Student: The target is a phosphatidylglycerol/phosphatidylinositol transfer protein from Anaeramoeba flamelloides, possibly just one domain of it: MLKLLIVLLLVSTIYCKSWELCSSSEKDILTVKTVSIVPEPIQKGKNVTITFDGTLSEAIKDPANIHLEVYMSGIKIFTKDMDMCTAQNDVPCPISAGEHKLSQSFEVPAFVPTGEFTGKIVATNYDKKEVICIKFDEKIQG

The starting design is an 86-residue minibinder: VKKELLKMLKKLKKEIKKLIKKAEKKEKKSLKKQLEFMEEWVDSMEKYLEEIEDDEIEDEEEIEMFLQIEENFLSTLKKNKKILEQ

Computed backbone of the complex, before any changes:
Amino acid sequence: MLKLLIVLLLVSTIYCKSWELCSSSEKDILTVKTVSIVPEPIQKGKNVTITFDGTLSEAIKDPANIHLEVYMSGIKIFTKDMDMCTAQNDVPCPISAGEHKLSQSFEVPAFVPTGEFTGKIVATNYDKKEVICIKFDEKIQG
Amino acid sequence: VKKELLKMLKKLKKEIKKLIKKAEKKEKKSLKKQLEFMEEWVDSMEKYLEEIEDDEIEDEEEIEMFLQIEENFLSTLKKNKKILEQ
Repeated sequence: MLKLLIVLLLVSTIYCKSWELCSSSEKDILTVKTVSIVPEPIQKGKNVTITFDGTLSEAIKDPANIHLEVYMSGIKIFTKDMDMCTAQNDVPCPISAGEHKLSQSFEVPAFVPTGEFTGKIVATNYDKKEVICIKFDEKIQG
Repeated sequence: VKKELLKMLKKLKKEIKKLIKKAEKKEKKSLKKQLEFMEEWVDSMEKYLEEIEDDEIEDEEEIEMFLQIEENFLSTLKKNKKILEQ
């Protein structure tokens, strides 16, 4: 019994999520229950899919934007802006308020070196209100 | 386009190597590690380009990403150079 409790405690302390909400997220339109990132670790030259499960306090309308920033060791590597309403999302805009499971895929270039990457994803609505802001810390392997 | 991207990467690598030596002489370990990391990026990008055919680099998104990375690295090297010139 005591050995099992120690193992459970150790598992819980090493199970870290690779993402957290930004400090600005208090007013976000999307209230997130879960975020999944598949695959983990992220694979060079393949897609990574990020899925948000949560609740929208208001509708998302065209034009809406997704901004990606990627850093490694404090160096900005690249940024990318994508149209949220035309990105790989099964639900076309307008996306009604309420519960949703929203997905976005990104292609990881084959030339990216193996290592740990940090970054930020910021989604904004047509009126520039923040939908979601996530900071991430992910390992790329290949 | 491949030859032009490789030429740009070789020039960037040369500047990175110069600054690594300066950072080592001035005992700026954190800066040296950052510079060595940028060198690793350049090596990986060079290896990738050398393994693909010229006509495989017609994807404008991929070209834009190479150019953006180079621009960001040049900007970082400019900051690093100022720090090392104190």

Where do they meet?

Tutor: Binder helices 2 and 4 cover a largely hydrophobic site. The target contributes strand residues M72, I75 through K80 and F117, along with loop residues S73 and P109 through T114. All structures here are models, so every effect on binding is predicted, not measured. We compare each design with the reference, the best design so far.

Student: What happens with E40→M, S44→L and Q68→Y in the binder?

Tutor: E40 touches target P113, and S44 hydrogen-bonds to the backbone of target F111. Q68 lies against target F78 and hydrogen-bonds to T79. Computed binding goes down sharply, and no reliable complex emerges. Losing those hydrogen bonds may contribute.

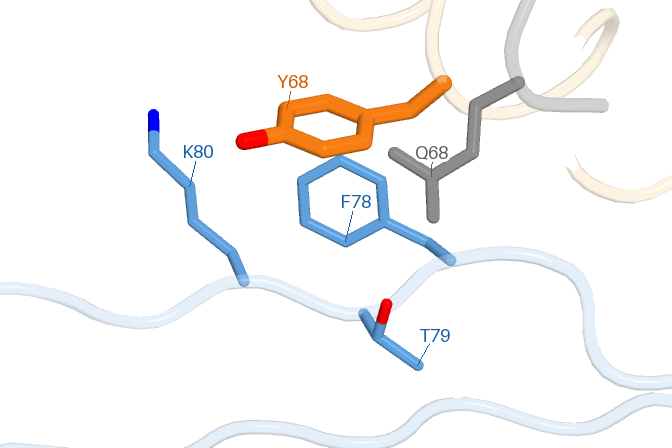
Q68→Y beside target F78, T79 and K80, with the old side chain gray, the new one orange and target residues blue. These views use one predicted model apiece and draw its polar contacts as dashes; a bond that most other predictions lack is treated as absent in the text.

Student: And F37→N, S44→R and M45→F?

Tutor: F37 covers target M72 and S73, while S44 and M45 meet target F111. Computed binding goes far down. N37 hydrogen-bonds to target S73, but R44 trades its hydrogen bond for contact with target P113, and F45 only grazes F111. Binder W41 also leaves that ring, suggesting disrupted hydrophobic packing.

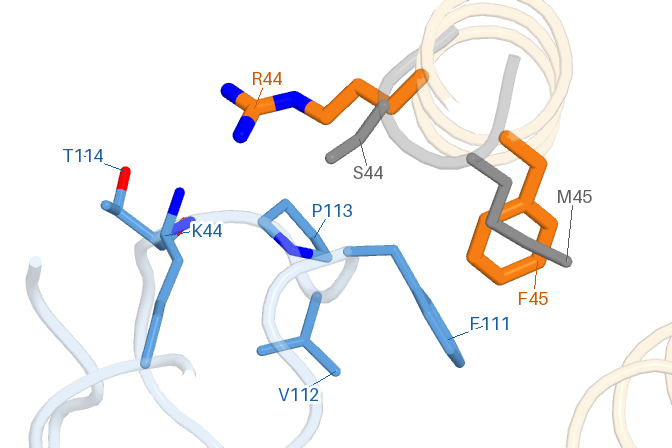
S44→R and M45→F near target F111, V112 and P113.

Student: What about S44→T, F66→Y and F73→N?

Tutor: S44 and F66 engage target F111, and F73 rests on target I75 and I77. Computed binding goes down steeply, leaving no trustworthy pose. A small polar asparagine probably covers isoleucines poorly, though any of the three could be responsible.

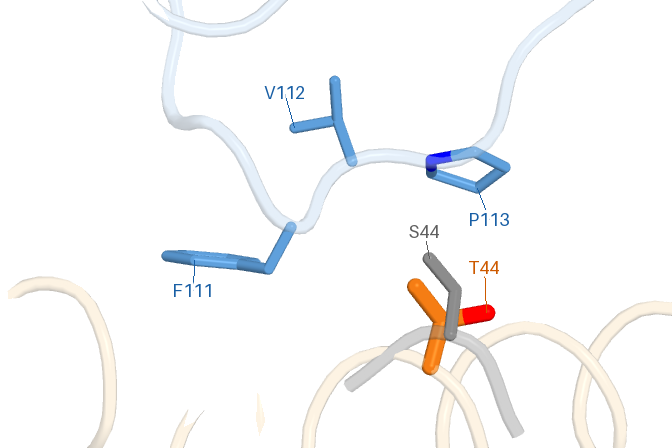
S44→T beside target F111, V112 and P113.

Student: How about Q34→Y, E61→R and Q68→S?

Tutor: Q34 touches target I75, E61 forms a salt bridge with target K80, and Q68 bonds to target T79. Computed binding goes down a long way, and the placement is uncertain. Arginine might repel the lysine, and serine may be too short for T79.

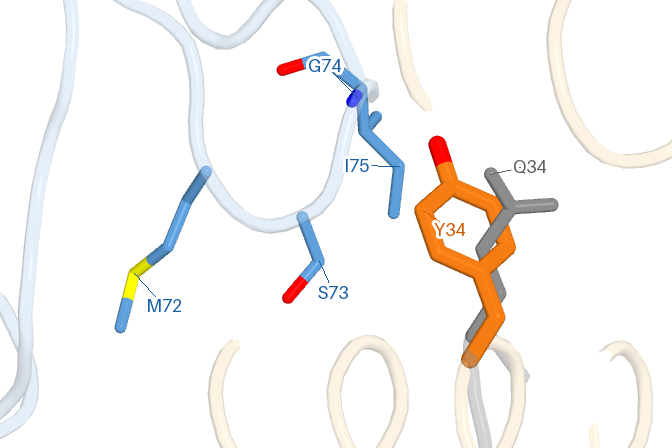
Q34→Y, laid onto the earlier design's pose, near target S73, G74 and I75.

Student: Suppose we take Q34→K, E64→N and M65→E.

Tutor: Q34 meets target I75, E64 has no steady partner, and M65 lies against target F78, P109 and F111. Computed binding goes down. K34 brushes target S73 and I75, N64 stays free, and E65 swaps hydrophobic packing for a salt bridge to target K80. That trade may not pay in this combination.

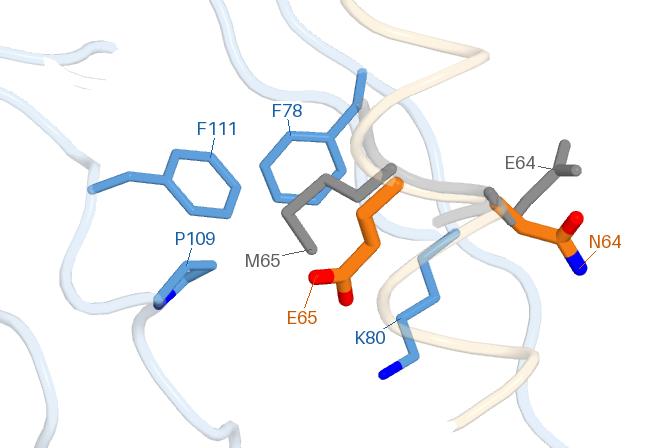
M65→E and E64→N near target F78, K80, P109 and F111.

Student: What do E27→G, W41→F and E62→K do?

Tutor: E27 is a loop residue away from the target, and E62 grazes target F111. W41 nestles among target M72, I77, F111, V112, P113 and F117. Computed binding goes up, so all three enter the reference. G27 makes no contact, F41 keeps nearly the same neighbors, and K62 forms a salt bridge with target E107. The smaller ring may fit more easily, or the charge reversal may help.

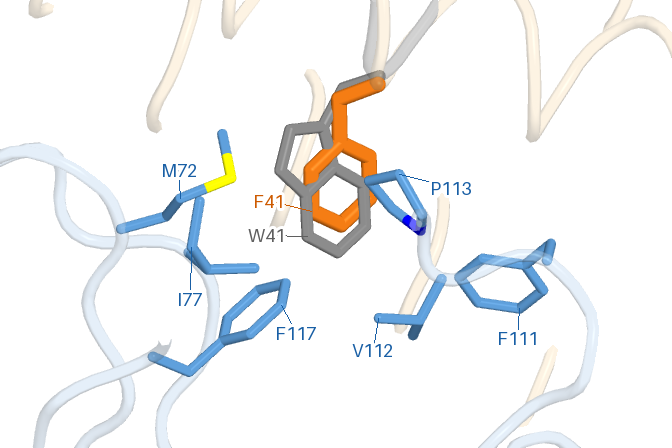
W41→F among target M72, I77, F111, P113 and F117.

Student: And M38→P, E61→P and Q68→N?

Tutor: M38 touches target I75, E61 pairs with target K80, and Q68 bonds to target T79. Computed binding goes down heavily, with no dependable pose. Proline lacks the backbone NH that helices use, so both contacting helices may be distorted.

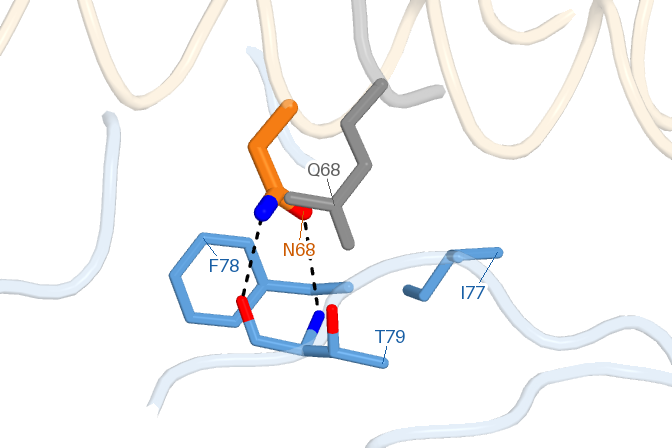
Q68→N beside target I77, F78 and T79.

Student: What about Q34→K and M65→E again, with F37→A?

Tutor: Q34 meets target I75, F37 target M72 and S73, and M65 target F78, P109 and F111. This time computed binding goes up, and this becomes the reference. K34 lies against target S73 and I75, while A37 and E65 make only faint contact. The contacts don't explain the gain. Both the third substitution and the background differ from before, so alanine can't take sole credit.

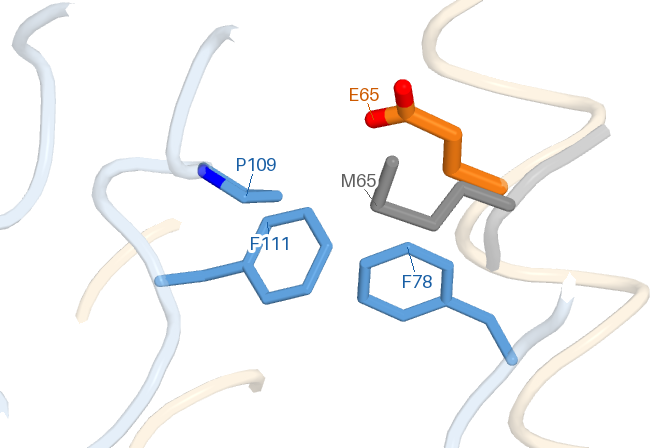
M65→E near target F78, P109 and F111.

Student: How do A37→N, M38→L and F41→M fare?

Tutor: A37 skims target M72 and S73, M38 touches target I75, and F41 fills the hydrophobic patch. Computed binding goes sharply down. N37 reaches target S73 and L38 keeps I75, but M41 loses target F111, V112 and F117, and binder S44 loses its hydrogen bond. A flexible chain probably fills this space less well than a ring.

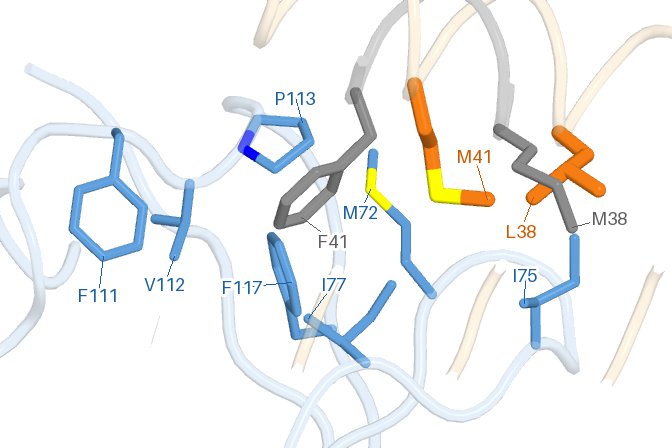
F41→M and M38→L near target M72, I75, I77 and F111.

Student: And K34→L, S44→V and F66→W?

Tutor: K34 touches target S73 and I75, S44 bonds to target F111 and touches P113, and F66 meets target F111. Computed binding holds about level, so the reference stays. L34 keeps target I75, W66 keeps F111, and V44 settles against target V112 and P113. That packing, plus a salt bridge from binder E65 to target K80, may offset the missing hydrogen bond.

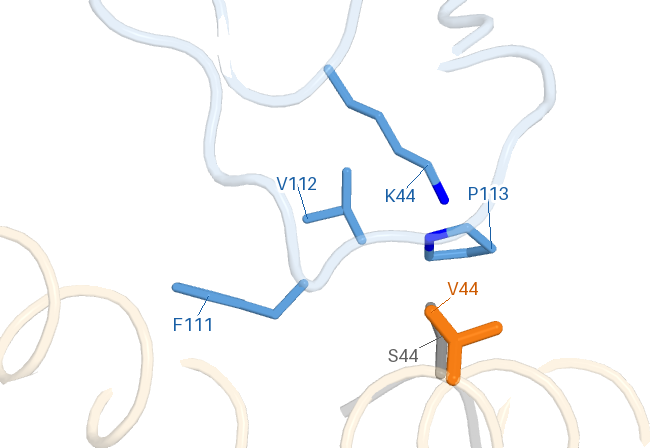
S44→V beside target F111, V112 and P113.

Student: What about L31→I, E40→Y and I57→V?

Tutor: None of these has a steady target contact in the reference. Computed binding goes up, and all three are carried forward. I31 and V57 remain off the interface, while Y40 lies on target P113 and T114 and hydrogen-bonds to the T114 backbone. Aromatic rings pack well on proline, so tyrosine is the likeliest contributor.

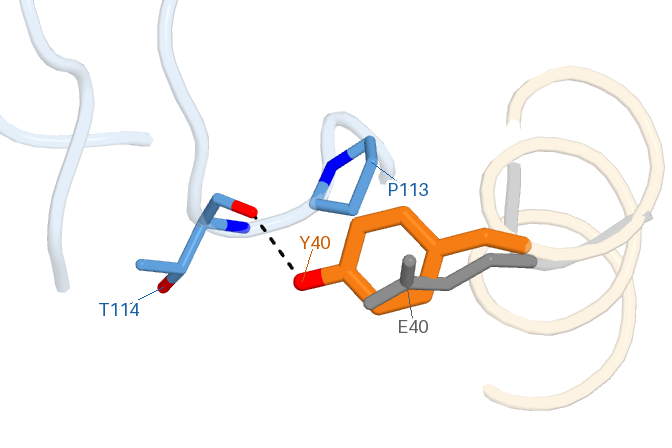
E40→Y beside target P113 and T114.

Student: Take E65→D, F66→M and F73→Y.

Tutor: E65 grazes target K80, P109 and F111, F66 meets target F111, and F73 spans target I75 and I77. Down goes computed binding. D65 pairs with target K80, and both D65 and M66 touch F111, but Y73 loses target I77. Its hydroxyl may suit that greasy surface poorly. Binder E61 also comes near target E107, a like charge.

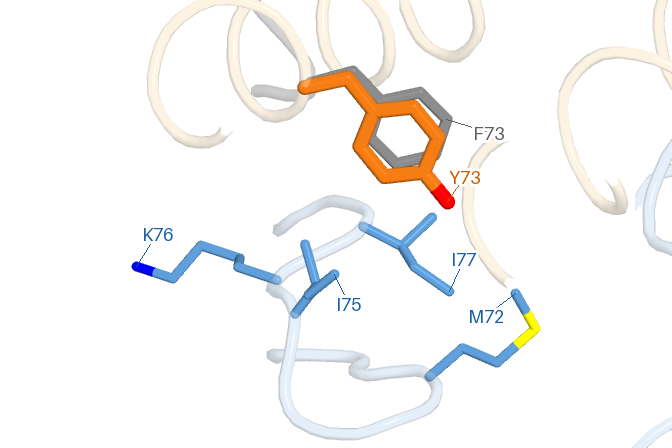
F73→Y near target I75, K76 and I77.

Student: And K10→R, L67→V and E70→H?

Tutor: All three lack steady target partners. Computed binding is essentially unchanged, and the reference stands. The new residues also stay clear of the target, which probably explains it, although binder M45 picks up contact with target F111.

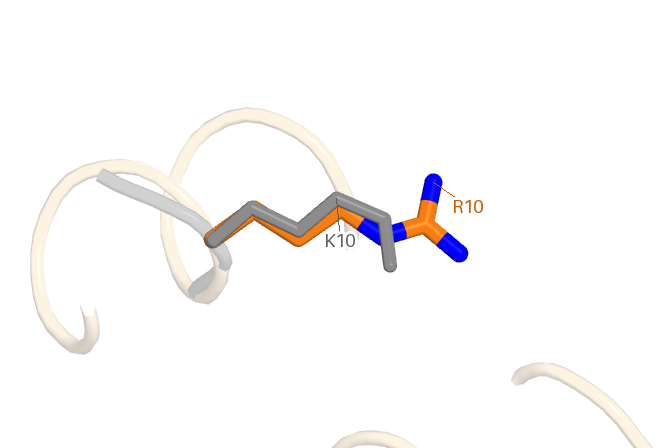
K10→R, with no target residue close enough to draw.

Student: What of K28→E, E36→K and L77→A?

Tutor: These binder residues make no lasting target contact either. Computed binding barely moves, so none is kept. Their replacements gain no partners, suggesting that these charge reversals matter little to the interface.

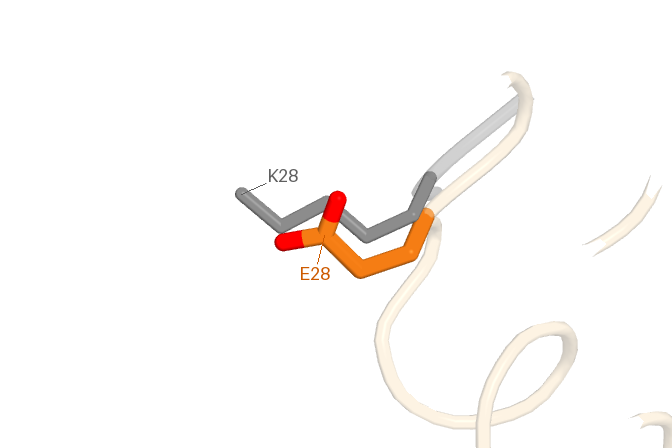
K28→E, with no target residue near enough to show.

Student: How about F41→I, N72→P and F73→L?

Tutor: F41 fills the hydrophobic patch, N72 touches target K76 and hydrogen-bonds to the I77 backbone, and F73 covers target I75 and I77. Computed binding goes down steeply. I41 retains only target P113, P72 touches target I77 without the hydrogen bond, and L73 hardly reaches target I75. Polar links from binder S44 and E61 vanish too. Smaller side chains and a helix-breaking proline probably unsettle the whole interface.

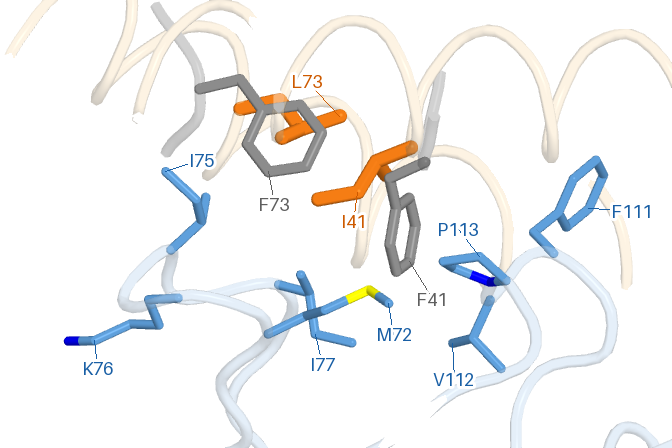
F41→I and F73→L near target M72, I75, I77 and P113.

Student: And A37→H, Y48→L and F73→W?

Tutor: A37 skims target M72, S73 and I75, Y48 lies on target A110 and F111, and F73 rests on the target's isoleucines. Computed binding goes far down, without a credible pose. Leucine may cover the target loop less well, and tryptophan may crowd the strand.

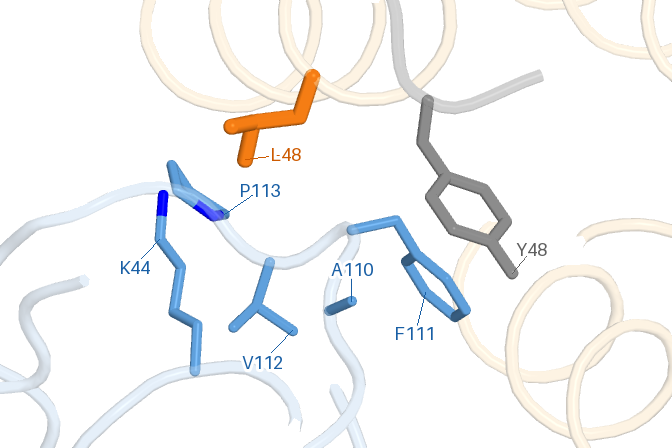
Y48→L near target A110 and F111.

Student: What happens with M38→F, Y40→N and S44→V?

Tutor: M38 touches target I75, Y40 holds target P113 and T114, and S44 bonds to target F111. Computed binding goes down by a wide margin. F38 keeps target I75 and V44 packs along target F111 to P113, but N40 merely brushes P113. Since V44 is tolerated in another combination, suspicion falls more on the lost tyrosine or the bulkier F38.

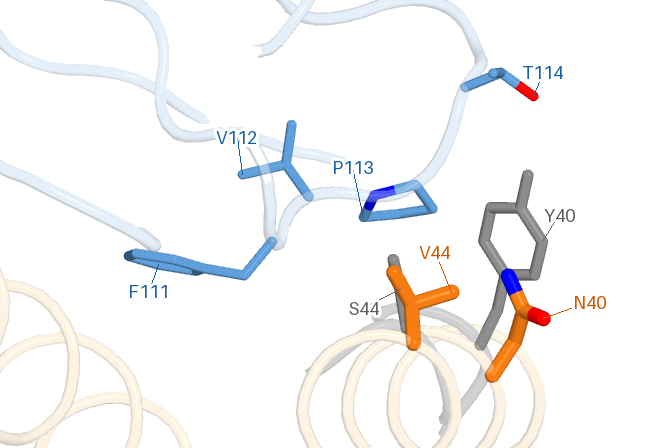
S44→V and Y40→N near target F111, V112, P113 and T114.

Student: Consider F41→W, E65→T and F73→V.

Tutor: F41 occupies the hydrophobic patch, E65 grazes target K80, P109 and F111, and F73 covers target I75 and I77. Computed binding goes down markedly. W41 keeps most neighbors but loses target F111, T65 touches target F78 and F111, and V73 has no steady contact. Tryptophan also fits the patch in the starting design, so valine's short reach seems the larger problem.

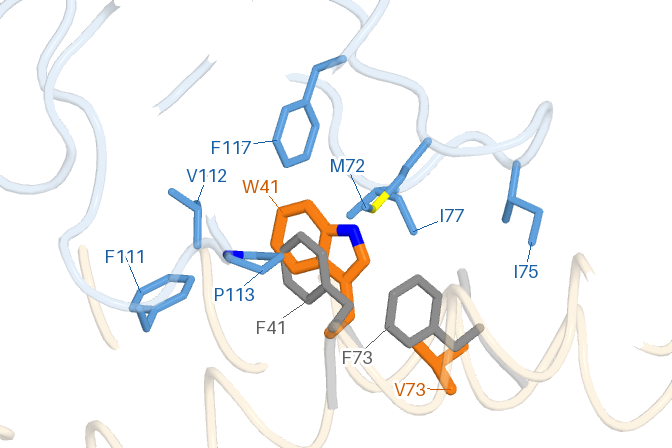
F41→W and F73→V near target M72, I75, I77 and F111.

Student: And S44→L, E61→Q and F73→Y?

Tutor: S44 bonds to target F111, E61 pairs with target K80, and F73 spans target I75 and I77. Computed binding goes sharply down, and no pose is convincing. Leucine may crowd the target loop, glutamine cannot form the salt bridge, and tyrosine may again sit poorly.

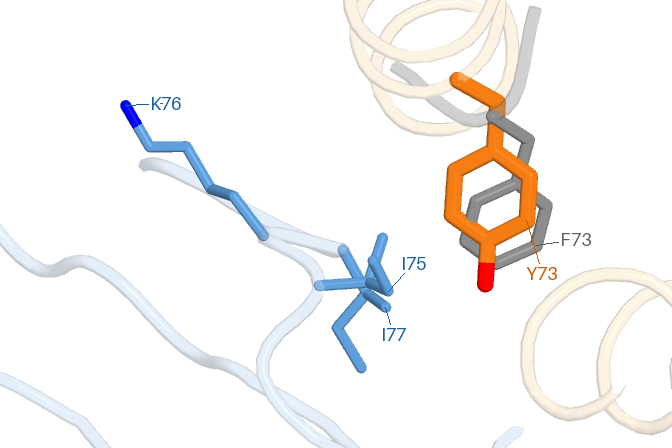
F73→Y beside target I75, K76 and I77.

Student: Which design is best overall?

Tutor: The one carrying E27→G, L31→I, Q34→K, F37→A, E40→Y, W41→F, I57→V, E62→K and M65→E. Its computed binding is far above the start's, and its interface is confidently modeled: VKKELLKMLKKLKKEIKKLIKKAEKKGKKSIKKKLEAMEYFVDSMEKYLEEIEDDEVEDEEKIEEFLQIEENFLSTLKKNKKILEQ

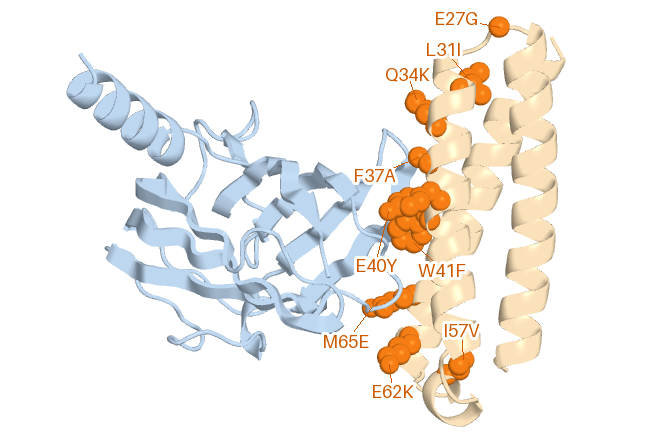
The whole final complex, with the target pale blue, the binder pale orange and side chains that differ from the start as orange spheres.

Student: So what does this target want?

Tutor: The predictions favor a hydrophobic center with aromatic side chains. Binder F41 fills the patch around target M72, I77, F111 and F117, and binder F73 covers target I75 and I77. Binder Y40 suits target P113 and T114. Binder Y48, F66 and I69 surround target F111, while K34 and M38 flank target I75.

They also favor polar partners around that center: binder Q68 for target T79, binder N72 for the target I77 backbone, and binder E61 for target K80. Binder position 44 seems to need something small, with serine bonding to the target F111 backbone and valine tolerated in one setting.

Substitutions come in groups, so individual effects remain inferences. Still, the predictions argue against prolines in the contacting helices, long side chains at binder position 44, nonaromatic residues at 41, and replacing F73, Q68 or E61.